User: The target is 1-acyl-sn-glycerol-3-phosphate acyltransferase from Pseudomonadota.

Target sequence: MQSRTIFNTPLVSGFFRAIFILLTWLLGWRIVGEKPTHKKYMMIAAPHTSNWDFPTMMVAAFVLRLDVHWVGKHTLFPKGGLGAVMRWFGGIGLDRRTANNTVEQMIAQYASRDELMLLIAPEGTRSRVDNWKAGFYHIAVGAGVPIYLAFLDIKTRHTGVGKVFYPTGDYEKDIADIKAFYKNKCGFNPELT

Starting minibinder: EEFEKALKYFKKLSKLLDKEDDPPFAFFMKMMMLLTLIFFYPKELIEVLKQMIKVVKKFRKSQ

Predicted structure:
């Protein structure tokens, strides 16, 4: 059974989509790609040089009709109606004491649901780094789901869904292949890309 | 009545979001709350705006 989020709530999601199409048109941005056909998948977004990358990907998700889930601290999800609103916005509350604990919890989330798309920023910082955090990869392999490569490129003013990547289990090779896709993309802070 | 309940919830969530050290995330979540209110309670939001305008006009006239 698919969880109810704002992204899949009839009429409301259409209202948000229409507004964000107008907004992106006025700003000169183009949303590219199509809604993936998989029921369970992960989406990563790079290059991640600004915390504004998350709002940008959320806008793209409404335009492309993606049903997004994101992970937040469990304190953002109090009992009752307040937590229900955050879950409706796509949030999943997890205790982030360790990266391994987070990985195991997200694998379990994929296992417990018929459909799930998790949006993750693999870089984890606004700065350019040599290592991506491995958590997203281990979640995808452990859950047996493909990784869709979402991107943002300020040079072309394009954002959205790029391509699907099927993990092989060889972390070093797979990460190198994924990074090759992003090699020519420029984030919001070009000096950090 | 449901509008007032929703507004109270969103005010509480806004305070919770302000505790996060991520201003763009907080901004986007607040924008989603506002758009949700516009979708479900447009007449109530218009009435609130009318009352705020009246208060501002009375304040300016009393100066």
């Amino acid at each position: 059974m698919q969880s109810r989020t704002i992204f899949n709530t009839p009429l409301v999601s259409g209202f948000f989509r229409a507004i964000f199409i107008l907004l992106t048109w006025l700003l000169g941005w183009r949303i590219v790609g199509e809604k993936p056909t998989h029921k369970k998948y992960m989406m990563i977004a790079a290059p991640h040089t600004s915390n504004w990358d998350f709002p940008t990907m959320m806008v793209a998700a409404f335009v492309l009709r993606l049903d997004v889930h994101w992970v937040g601290k469990h304190t953002l999800f109090p009992k009752g109606g307040l937590g229900a609103v955050m879950r409706w916005f796509g949030g999943i509350g997890l205790d982030r004491r360790t990266a391994n604990n987070t990985v195991e919890q997200m694998i379990a989330q994929y296992a417990s649901r018929d459909e799930l798309m998790l949006l993750i920023a693999p870089e984890g910082t606004r700065s350019r780094v040599d290592n991506w955090k491995a958590g997203f990869y281990h979640i995808a392999v452990g859950a047996g789901v493909p990784i869709y490569l979402a991107f943002l490129d300020i040079k072309t003013r394009h954002t959205g869904v790029g391509k699907v990547f099927y993990p092989t289990g060889d972390y070093e090779k797979d990460i190198a292949d994924i990074k090759a896709f992003y090699k020519n993309k420029c984030g919001f802070n070009p000096e950090l890309t | 009545e449901e509008f007032e309940k929703a507004l109270k919830y969103f005010k509480k969530l806004s305070k919770l979001l302000d505790k996060e050290d991520d201003p763009p995330f907080a901004f986007f979540m607040k924008m989603m709350m506002l758009l949700t209110l516009i979708f479900f309670y447009p007449k109530e939001l218009i009435e609130v705006l009318k009352q705020m305008i009246k208060v501002v006009k009375k304040f300016r006239k009393s100066q």

Advisor: Every structure and outcome here is computed, with none measured experimentally.

User: What do Leu13Tyr, Leu16Met and Phe39Val do to the binder?

Advisor: Computed binding goes down, so the starting design remains the template. Tyr13 trades target Val85 for Phe89, and Met16 adds target Leu76 and Met86. The smaller Val39 keeps target Phe15 but loses Leu11 and Val12, which may leave that hydrophobic patch poorly covered.

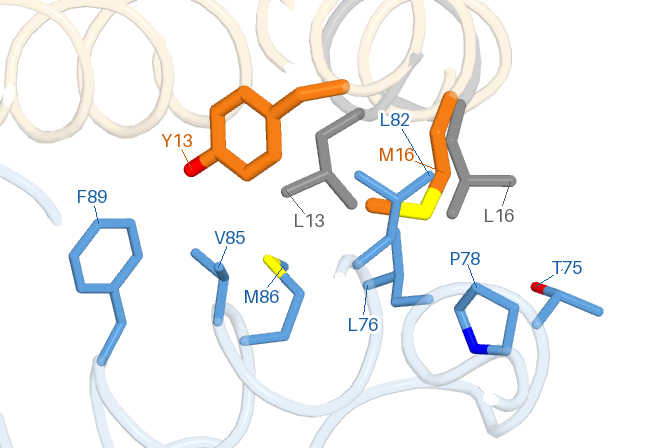
Leu13Tyr and Leu16Met near target Leu76, Leu82 and Met86, with old side chains gray, new ones orange and target residues blue. Dashes in these pictures mark polar contacts in a single prediction; the text counts only contacts that most of the models share.

User: What about Leu13Val, Met32Arg and Phe39Gln?

Advisor: This is a far poorer predicted binder, and it is dropped. It cannot be placed reliably, so its contacts are unknown. In the template, Met32 sits among target Ile6, Phe16, Phe62 and Phe89, an oily setting probably unsuited to charged arginine, though the other changes also reduce hydrophobic bulk.

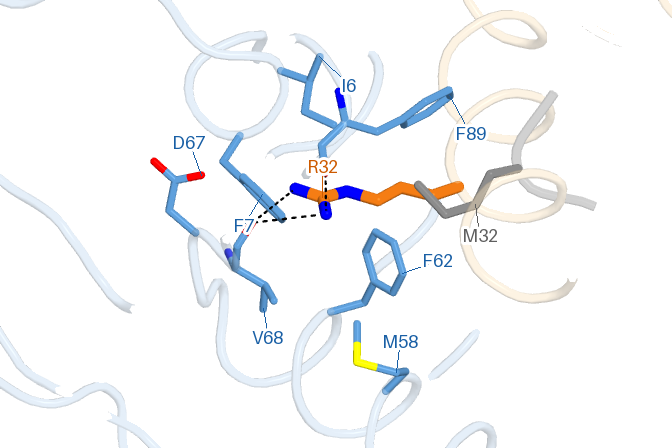
Met32Arg with target Ile6, Phe62 and Phe89.

User: And Glu1Met, Tyr9Gln and Met33Tyr?

Advisor: The modelled interaction gets much stronger, and this becomes the template. Tyr33, on helix 2, keeps methionine's contact with target Phe89 and adds Val85, plausibly because its ring covers more hydrophobic surface. Gln9 holds target Leu82 but leaves Gly81, and position 1 has no lasting contact either way. No single change can be credited.

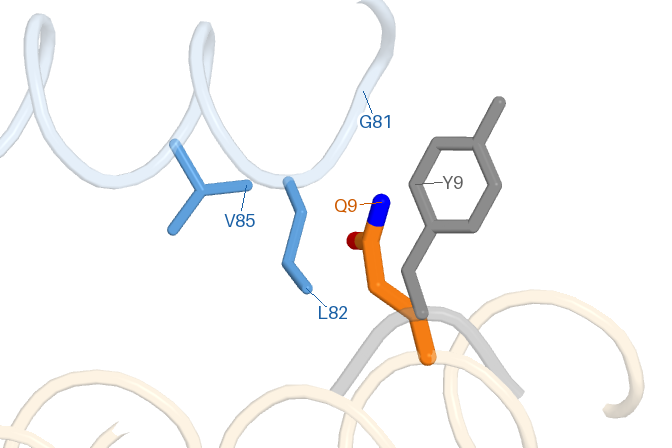
Tyr9Gln beside target Gly81, Leu82 and Val85.

User: How do Gln9Tyr, Asp22Tyr and Met29Phe fare?

Advisor: They score far below the template, which stays. The variant's position is uncertain. Replacing Asp22 removes a salt bridge to target Arg126, and a rigid ring may not fit where flexible Met29 lies against target Phe54, Trp70 and Phe89.

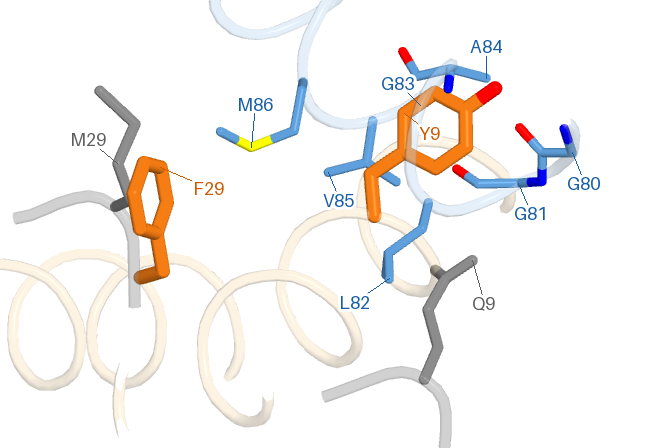
Met29Phe and Gln9Tyr laid onto the template's pose, with target Gly81, Leu82 and Met86.

User: What happens with Leu13Tyr, Leu16Tyr and Leu17Ser?

Advisor: Computed binding falls steeply, so the leucines stay. No dependable arrangement emerges. In the template, these helix 1 residues together cover target Leu76, Pro78, Leu82 and Met86, and bulky tyrosines beside a small polar serine may spoil that fit.

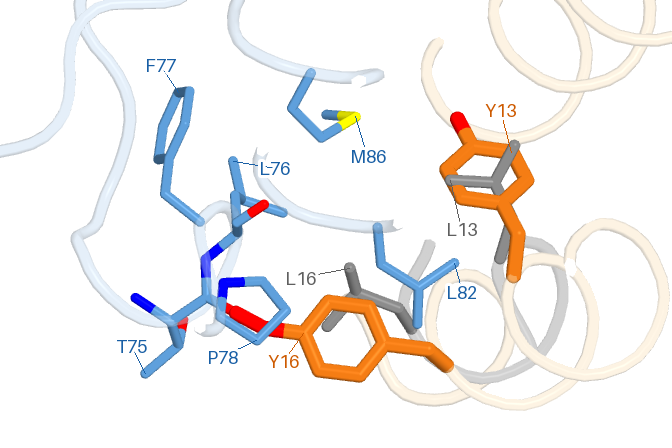
Leu16Tyr and Leu13Tyr near target Leu76, Pro78, Leu82 and Met86.

User: Suppose the changes are Gln9Leu, Phe39His and Phe40Glu?

Advisor: Predicted binding is about level, and the template is unchanged. Leu9 adds target Gly81 to Leu82, while Glu40 only grazes target Val12, which phenylalanine rested against. His39 keeps target Leu11, Val12 and Phe15, suggesting that another flat ring can serve there.

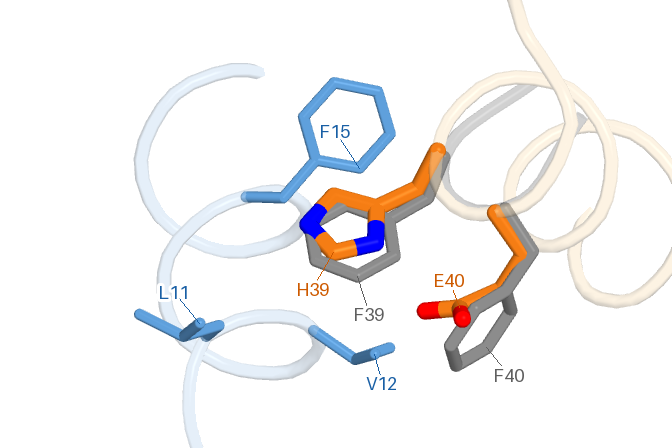
Phe39His and Phe40Glu with target Leu11, Val12 and Phe15.

User: What of Lys12Val, Glu20Phe and Phe25Glu?

Advisor: The modelled interaction gets much weaker, and they are discarded. Val12 still meets target Leu82, and Phe20 adds target Trp70 to Leu76. Glu25 retains target Phe54 but loses Trp70 and Leu76, and a charge beside these nonpolar residues is a plausible cost.

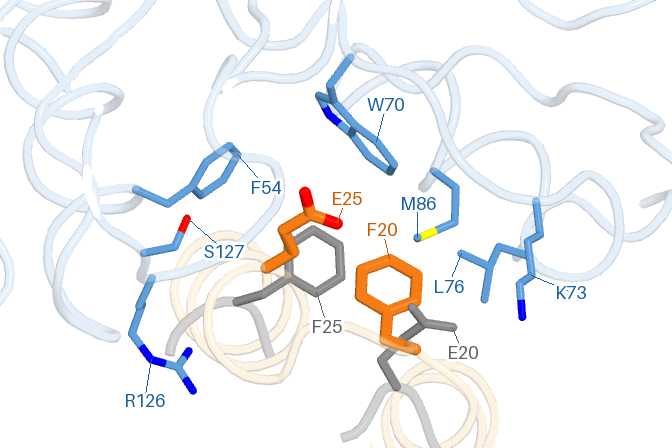
Phe25Glu and Glu20Phe near target Phe54, Trp70 and Leu76.

User: How about Leu7Met, Gln9Met and Thr36Ala?

Advisor: Computed binding holds roughly steady, so the template stays. Position 7 makes no lasting contact before or after, Met9 adds target Gly81 to Leu82, and Ala36 touches target Trp88 as threonine did. That contact apparently does not need a hydroxyl.

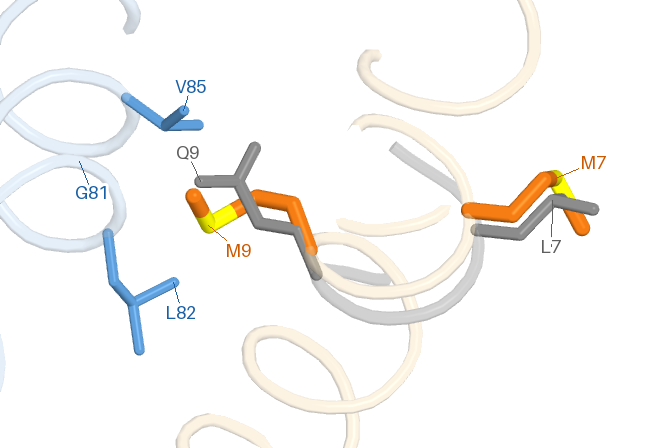
Gln9Met and Leu7Met, with target Gly81, Leu82 and Val85.

User: And Asp22Glu, Met31Phe and Phe39Pro?

Advisor: The variant is a poorer predicted binder and is set aside. The longer Glu22 loses the salt bridge to target Arg126 and only brushes Asn51. Phe31 meets target Phe20 as methionine did. Pro39 gives up target Leu11, Val12 and Phe15, and proline may also distort helix 2.

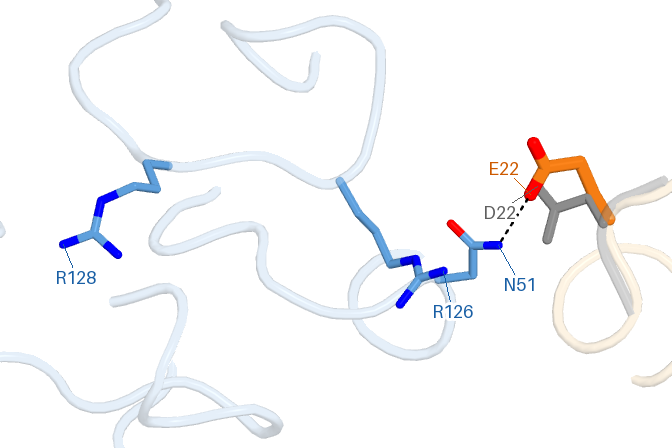
Asp22Glu with target Asn51, Arg126 and Arg128.

User: What follows from Glu20Asp, Phe25Val and Phe28Asn?

Advisor: Computed binding goes up, making this the new template. Asp20 keeps target Leu76 and forms a salt bridge with Lys73. Val25 holds target Phe54 and Trp70 but releases Leu76, while Asn28 keeps target Met58 and trades Phe20, Pro55 and Val59 for Phe54. Removing the rings may let helix 2 settle differently, since binder Phe27, Met29 and Met32 reach target Pro55, Met86 and Ile6, respectively. The individual contributions are unresolved.

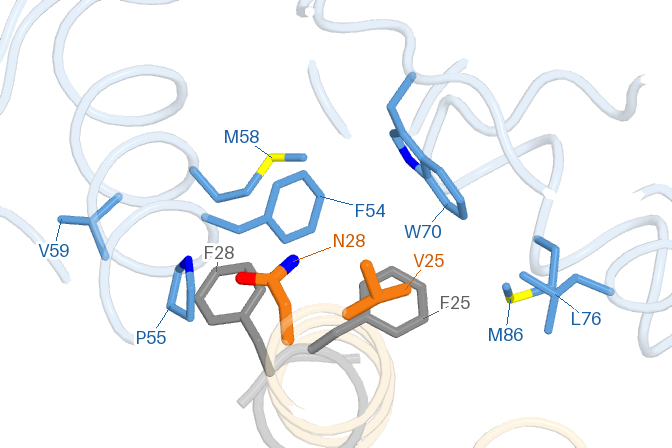
Phe28Asn and Phe25Val near target Phe54, Met58 and Trp70.

User: What do Leu13Phe, Leu17Pro and Phe59Leu give?

Advisor: The design scores far below the template and is dropped. It has no trustworthy placement. Leu13 and Leu17 both touched target Met86, and proline could break their helix. Replacing Phe59, on helix 3, also removes a ring that lay against target Asn51 and Trp52.

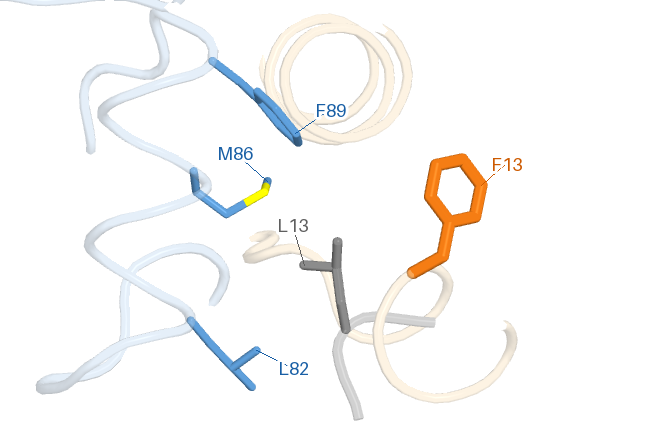
Leu13Phe laid onto the template's pose, with target Leu82, Met86 and Phe89.

User: How do Val25Phe, Ile38Leu and Phe39His compare?

Advisor: The modelled interaction weakens, so the template stands. Leu38 keeps target Phe15, and His39 keeps phenylalanine's partners. Phe25 adds target Leu76, Met86 and Arg126, but binder Leu17 loses target Met86 and binder Asn28 loses target Phe54. The larger ring may gain its contacts by displacing neighbours.

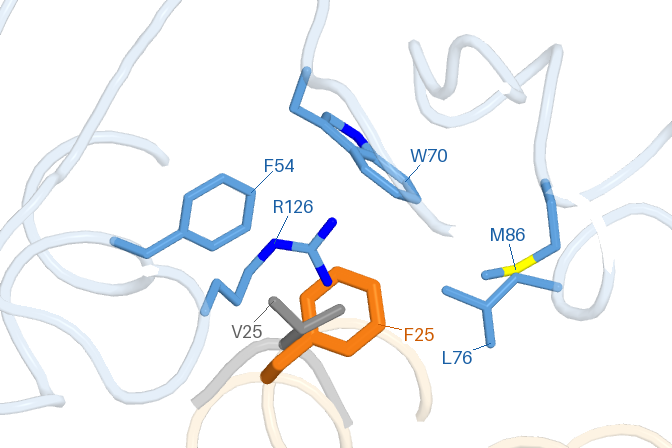
Val25Phe among target Phe54, Trp70, Leu76, Met86 and Arg126.

User: What about Asp22Glu, Pro23Ala and Met32Lys?

Advisor: Computed binding drops sharply, and these are not kept. The variant finds no reliable position. Asp22 and Pro23 had no lasting target contacts in this template, whereas Met32 touched target Ile6, Phe16 and Phe89. A charge there is again the suspect, though losing proline could alter the start of helix 2.

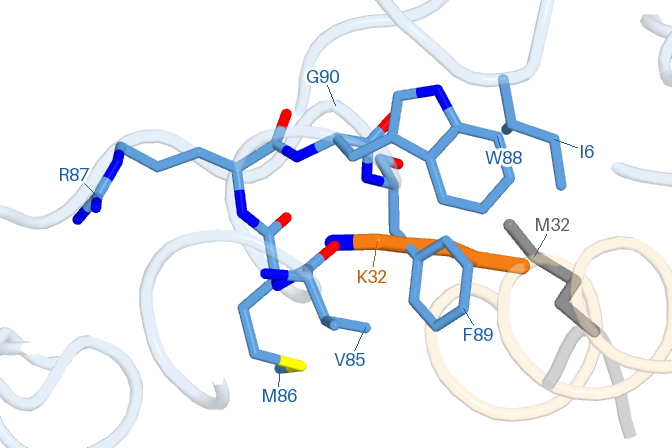
Met32Lys laid onto the template's pose, with target Ile6, Trp88 and Phe89.

User: And Asp20Glu, Phe39His and Val56Ile?

Advisor: Predicted binding is essentially unchanged, and the template stays. Glu20 exchanges the salt bridge to target Lys73 for a hydrogen bond to Thr75 while keeping Leu76, so either acid seems workable. His39 preserves the ring's contacts, and neither side chain at 56 steadily engages the target.

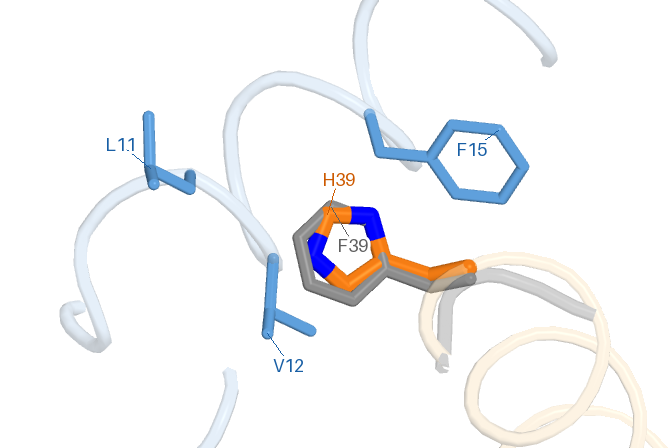
Phe39His beside target Leu11, Val12 and Phe15.

User: What happens with Leu37Val, Ile38Leu and Phe39His?

Advisor: They score about even with the template, which is retained. Position 37 has no lasting contact either way, Leu38 keeps target Phe15, and His39 keeps target Leu11, Val12 and Phe15. Since the latter two changes appear tolerated here, Val25Phe probably explains the decline when it accompanied them.

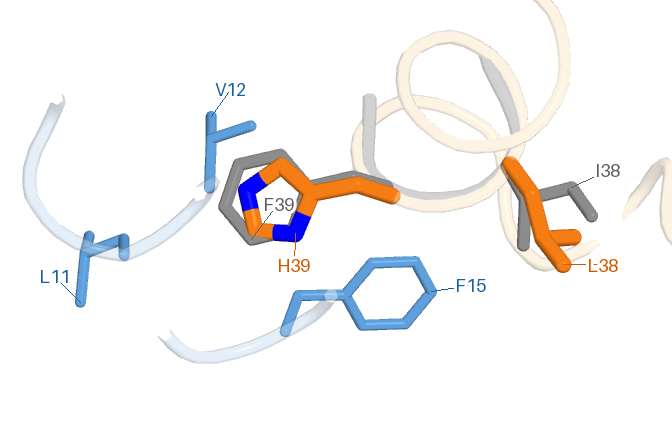
Phe39His and Ile38Leu with target Leu11, Val12 and Phe15.

User: Which design comes out best, and what does this target want?

Advisor: The best carries Glu1Met, Tyr9Gln, Glu20Asp, Phe25Val, Phe28Asn and Met33Tyr. It is a far better predicted binder than the start, with a confidently modelled interface.

Final sequence: MEFEKALKQFKKLSKLLDKDDDPPVAFNMKMMYLLTLIFFYPKELIEVLKQMIKVVKKFRKSQ

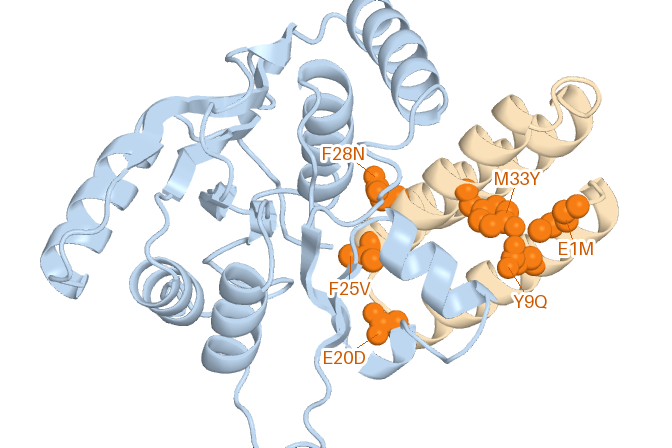
The final complex, with target pale blue, binder pale orange and side chains differing from the start as orange spheres.

The predictions favor a largely hydrophobic face, although changes always came in groups, so each preference is an inference. On binder helix 1, they favor leucines at 13, 16 and 17 over the target's Leu76, Pro78, Leu82 and Met86 patch, and an acid at 20 near target Lys73 and Thr75.

On helix 2, they favor compact Val25 and Asn28 by target Phe54, flexible Met29 and Met32 against the target's aromatic residues, and Tyr33 over target Val85 and Phe89. Position 39 suits a ring, phenylalanine or histidine, against target Leu11, Val12 and Phe15.

The changes to avoid are those found in poorer predicted binders: charges at 25 or 32, aromatic rings at 13, prolines at 17 or 39, and renewed bulk at 25, even when it adds contacts.